Scientist: What is the target, and where does the binder sit?

Colleague: It is Prp, a ribosomal processing cysteine protease from Eubacteriales. A nanobody is modelled against one of its helices and the neighboring strands and loops. Every structure and binding effect here is computed, not measured.

Scientist: The target sequence is MTTITYTEHDLVIDGHSGNPIVCTGISAISQMVANFVEERGWADVIVSDGHLEIRNVPDEHCGNALFQAMVIAFEDIAVQYPDCVKIVIE

The starting nanobody, numbered sequentially rather than by an antibody scheme, is QVQLVESGGGLVQPGGSLRLSCAASGFTFEDYAMNWYRQVPGQGLEWVTSIYRYGLALYADSVKGRFTVSRDNPKSTVSLQMNSLKPEDTGVYYCMALDGDDGLEEHWGQGTQVTVSS

What about the binder substitutions R to K at position 53 and L to W at position 104?

Colleague: R53 in CDR2 forms salt bridges with target E75 and D76 and hydrogen-bonds to the I72 backbone, while L104 in CDR3 rests on A69. The design ranks about level with the parent sequence, which stays. K53 keeps only D76, but W104 also reaches I72, so loss and gain may cancel.

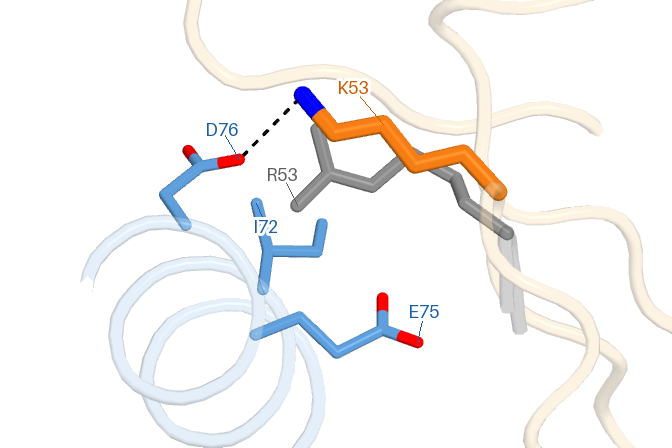
R to K at position 53 near target I72, E75 and D76, with the old side chain gray, the new orange and the target blue. The close-ups each come from a single predicted structure, whose polar contacts are dashed; the text follows the consensus of the predictions, so the two can differ.

Scientist: And N to S at position 35 with Y to W at position 52?

Colleague: N35 in CDR1 hydrogen-bonds to target Q68, and Y52 in CDR2 lies against Q68, V71 and I72. The calculation disfavors the pair. S35 still bonds to Q68, while W52 bonds to its backbone and trades I72 for E75. The larger ring may fit this hydrophobic patch less well.

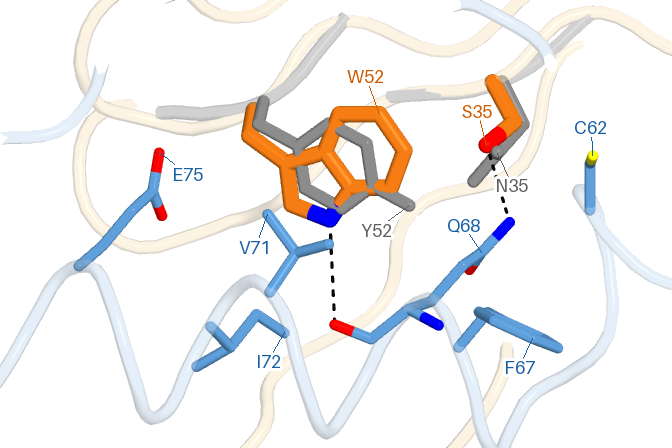
Y to W at position 52 and N to S at position 35, near target Q68, V71, I72 and E75.

Scientist: How about S to G at position 50 and L to T at position 98?

Colleague: S50 in CDR2 grazes target Q68, and L98 in CDR3 packs against it. The ranking hardly moves. G50 has no lasting contact and T98 only brushes Q68 and I72. The pose shifts, costing R53 its links to I72 and E75, though a new bond from Y52 to Q68 may help compensate.

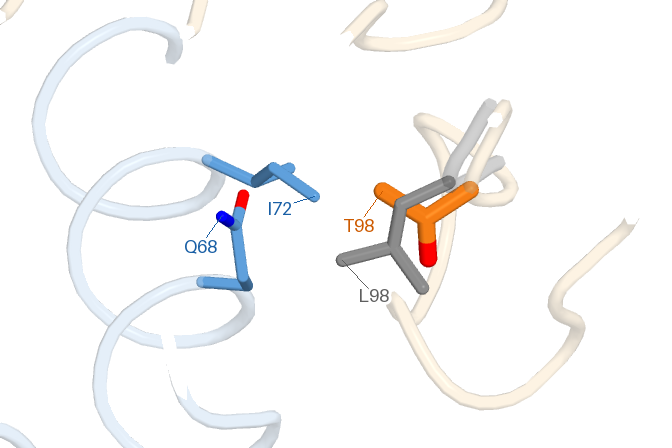
L to T at position 98, beside target Q68 and I72.

Scientist: Suppose S to G at position 50 comes with Y to W at position 52?

Colleague: These residues share target Q68, with Y52 also covering V71 and I72. This design ranks lower. G50 makes no stable contact, W52 again exchanges I72 for E75, and R53 loses I72 and E75. Since glycine is tolerated in the previous design, tryptophan is the likelier cause.

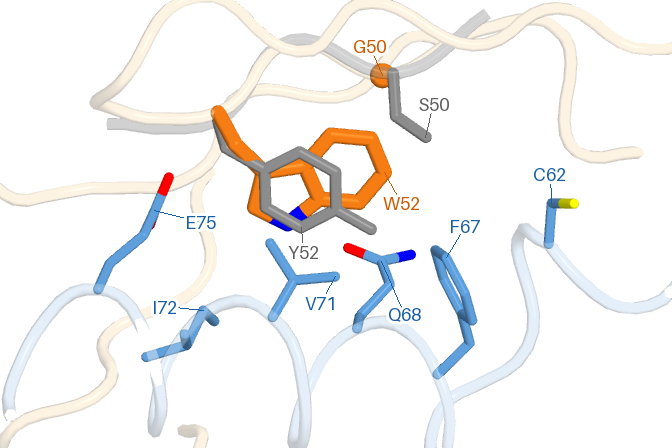
Y to W at position 52 and S to G at position 50, near target Q68, V71, I72 and E75.

Scientist: What of A to M at position 33 and Y to V at position 54?

Colleague: A33 in CDR1 just reaches target Q68 and I72. Y54 in CDR2 leans on E75 and V79 and bonds to E75 through its backbone. The calculation has no clear preference. M33 packs against Q68 and I72, while V54 gives up V79 but keeps the backbone bond, which needs no aromatic ring.

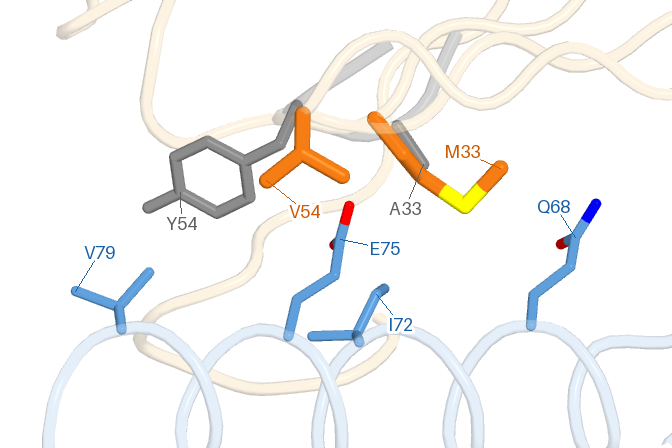
Y to V at position 54 and A to M at position 33, near target Q68, I72, E75 and V79.

Scientist: And L to P at position 56 with Y to Q at position 59?

Colleague: Both are in CDR2, where L56 sits on target strand residues Y6 and I89, and Y59 skims target D59. The design ranks much like the parent sequence. P56 retains I89 and Q59 grazes E8. Binder L58 picks up T7 and I89, perhaps offsetting the loss of Y6.

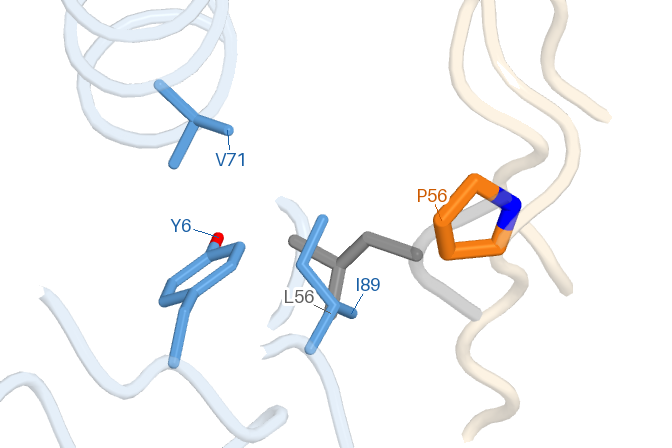
L to P at position 56, near target Y6, V71 and I89.

Scientist: What happens with G to E at position 55 and L to Y at position 98?

Colleague: G55 in CDR2 lightly touches target I89, and L98 rests on Q68. The result is essentially a tie. E55 finds no steady partner. Y98 hydrogen-bonds to the backbones of G63 and A65, but binder L104 loses A69, possibly cancelling that gain.

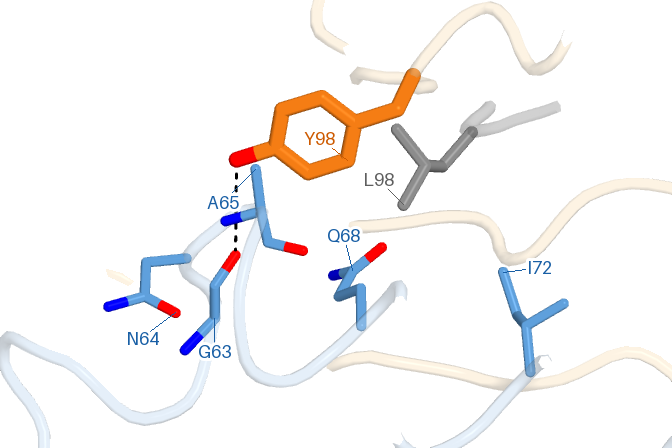
L to Y at position 98, near target G63, N64, A65 and Q68.

Scientist: Take A to T at position 33 and L to V at position 56.

Colleague: A33 brushes target Q68 and I72, and L56 covers Y6 and I89. The pair is neither favored nor disfavored. T33 stays marginal, and V56 keeps I89. The backbones of V56 and G55 now bond to E75, apparently making up for R53 losing that salt bridge.

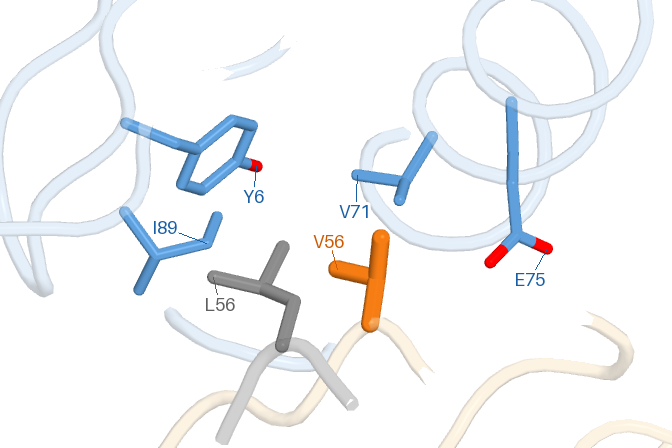
L to V at position 56, near target Y6, E75 and I89.

Scientist: How do S to H at position 50 and L to N at position 98 fare?

Colleague: S50 borders target Q68, and L98 packs against it. The calculation strongly disfavors this design, and no reliable pose emerges to explain why. Histidine might crowd a tight space, or asparagine might be too polar there.

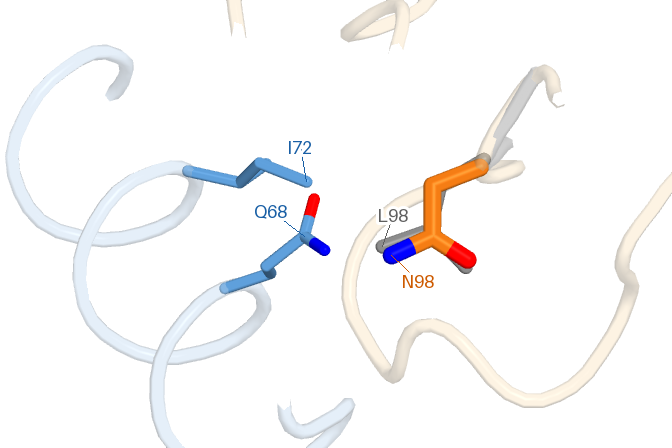
L to N at position 98, laid onto the parent sequence's pose beside target Q68 and I72.

Scientist: What about A to N at position 33 and E to Y at position 106?

Colleague: A33 is at the fringe of target Q68 and I72, and E106 in CDR3 has no persistent contact. The design ranks below the parent sequence. N33 bonds to Q68 and touches I72, and Y106 reaches A65. However, Y52 and R53 both lose I72, which may outweigh those additions.

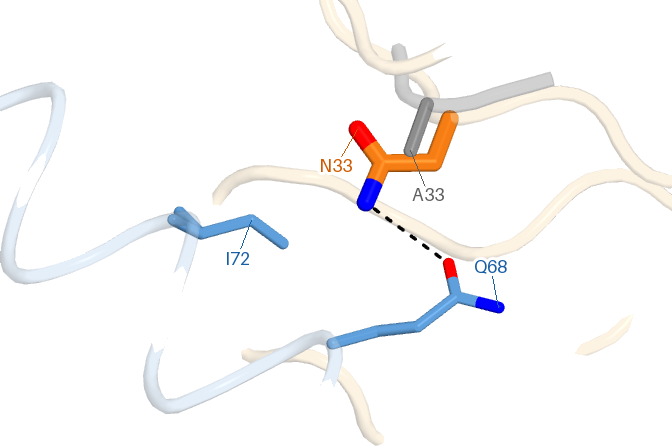
A to N at position 33, beside target Q68 and I72.

Scientist: And Y to L at position 52 with Y to W at position 54?

Colleague: These tyrosines line the target helix, Y52 over Q68, V71 and I72, and Y54 over E75 and V79. The design ranks far lower, with no trustworthy pose. Losing the ring at 52 is a plausible cause, but added bulk at 54 could also be responsible.

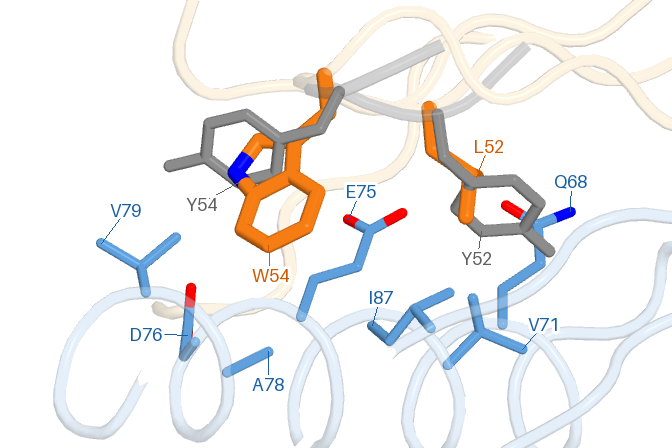
Y to L at position 52 and Y to W at position 54, near target Q68, V71, E75 and V79.

Scientist: Consider A to I at position 57 and L to V at position 98.

Colleague: A57 in CDR2 makes no regular contact, and L98 lies on target Q68. The calculation favors this design, so it becomes the parent sequence. I57 grazes E8, V98 packs against I72, and binder S50 gains a hydrogen bond to Q68. The fit around the helix may improve, though neither substitution can be credited alone.

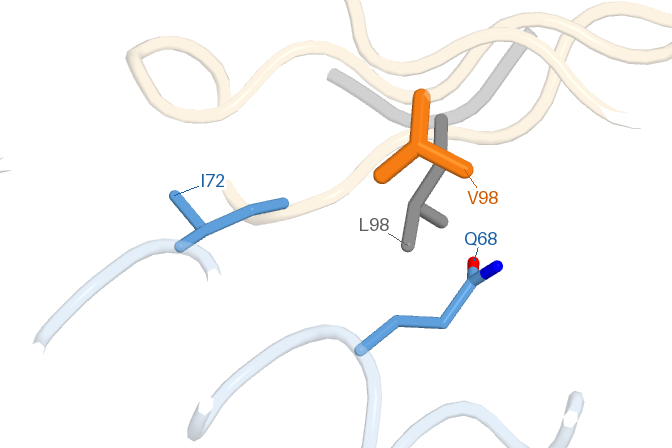
L to V at position 98, beside target Q68 and I72.

Scientist: From there, S to L at position 50 and Y to W at position 59?

Colleague: S50 now hydrogen-bonds to target Q68, and binder Y59 brushes E8. This pair ranks lower, and the parent sequence stays. W59 bonds to E8 through its backbone, but L50 can only pack against Q68, and binder L56 loses Y6. A bulky nonpolar group may suit position 50 poorly.

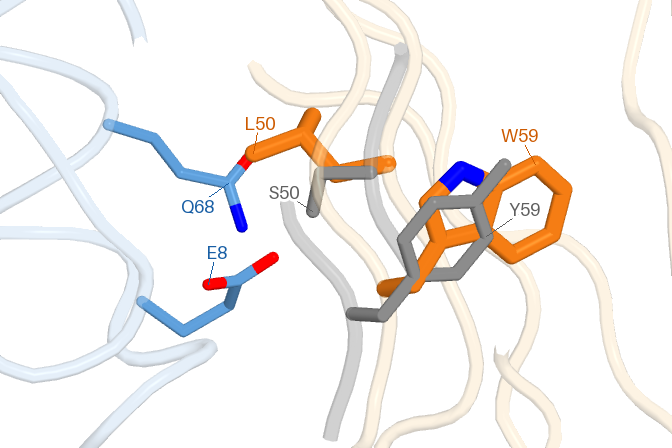
S to L at position 50 and Y to W at position 59, near target E8 and Q68.

Scientist: What if Y to W at position 59 accompanies A to P at position 33?

Colleague: Binder Y59 skims target E8, and A33 skims I72. The ranking is about unchanged. W59 remains peripheral, P33 packs against I72, and the pose shifts, with the Y54 and G55 backbones taking over E75 from R53. Tolerance of tryptophan here points toward L50 as the previous design's problem.

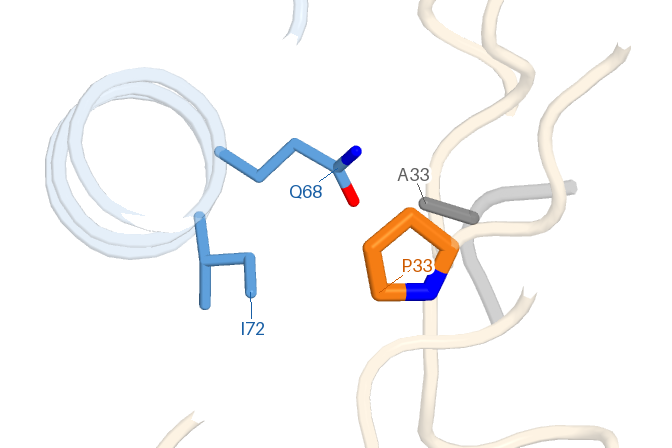
A to P at position 33, beside target Q68 and I72.

Scientist: How about R to K at position 53 with L to T at position 56?

Colleague: R53 pairs with target E75 and D76 and bonds to the I72 backbone, while L56 covers Y6 and I89. The design ranks higher and is the new parent sequence. The pose shifts and the salt bridges go, but the backbones of K53, Y54 and T56 bond to E75. T56 adds its hydroxyl while keeping I89. Surrounding the carboxylate with donors probably helps, and since K53 appears earlier without a gain, threonine or the combination may be what matters.

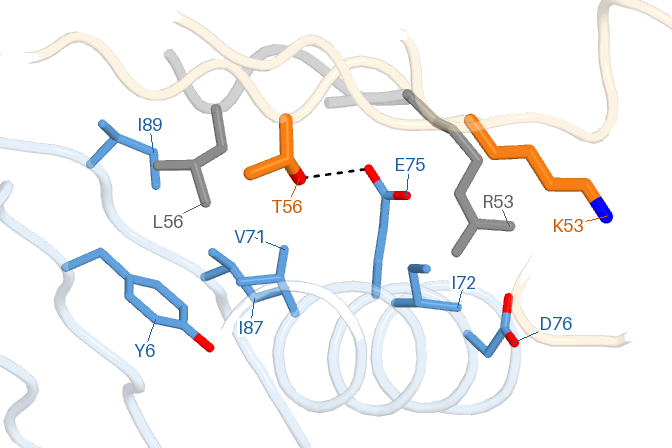
L to T at position 56 and R to K at position 53, near target Y6, E75, D76 and I89.

Scientist: And V to L at position 98 with L to Y at position 104?

Colleague: In this pose V98 scarcely reaches target Q68, and L104 rests on A69. The calculation favors the pair, and both substitutions are kept. The restored L98 packs against Q68 and Y104 covers A69. Larger side chains may fill the space along the helix better, though their separate effects are unknown.

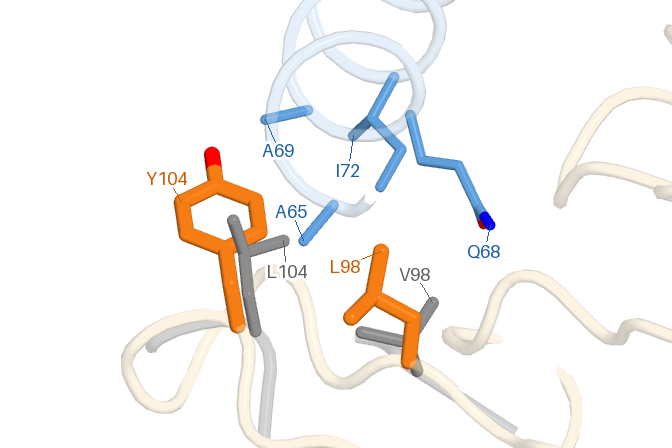
L to Y at position 104 and V to L at position 98, near target A65, Q68, A69 and I72.

Scientist: Which design is best overall?

Colleague: That one, which ranks far above the start and has a confidently predicted interface. It carries K53, T56, I57 and Y104, with position 98 back to leucine. Its sequence is QVQLVESGGGLVQPGGSLRLSCAASGFTFEDYAMNWYRQVPGQGLEWVTSIYKYGTILYADSVKGRFTVSRDNPKSTVSLQMNSLKPEDTGVYYCMALDGDDGYEEHWGQGTQVTVSS

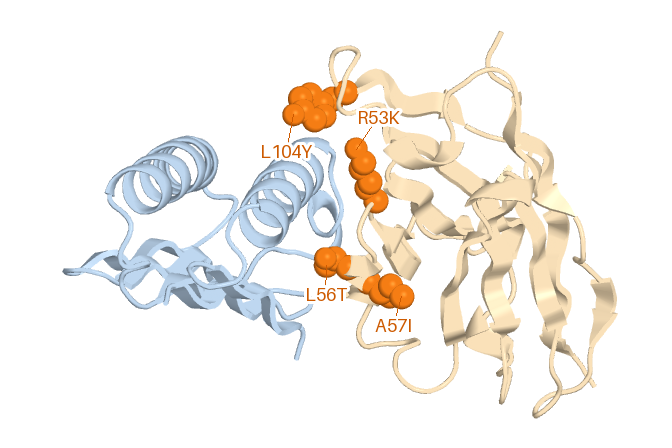
The whole final complex, with the target pale blue, the binder pale orange and side chains differing from the start as orange spheres.

Scientist: So what does this target want from a binder?

Colleague: The predictions favor hydrogen-bond donors around target E75, supplied by the binder backbone from 53 to 56 and a small hydroxyl side chain at 56. Salt bridges from 53 appear dispensable. Along the helix they favor tyrosine at 52 over Q68, V71 and I72, a polar N35 and nonpolar L98 at Q68, and tyrosine at 104 on A69. Binder L58 covers target Y6 and I89, while framework Y37 and W47 hold the loop at G63.

Replacing Y52 or putting a bulky residue at 50 is disfavored in every such design, though always alongside another substitution. Extra contacts also seem to bring little predicted benefit when they displace existing ones.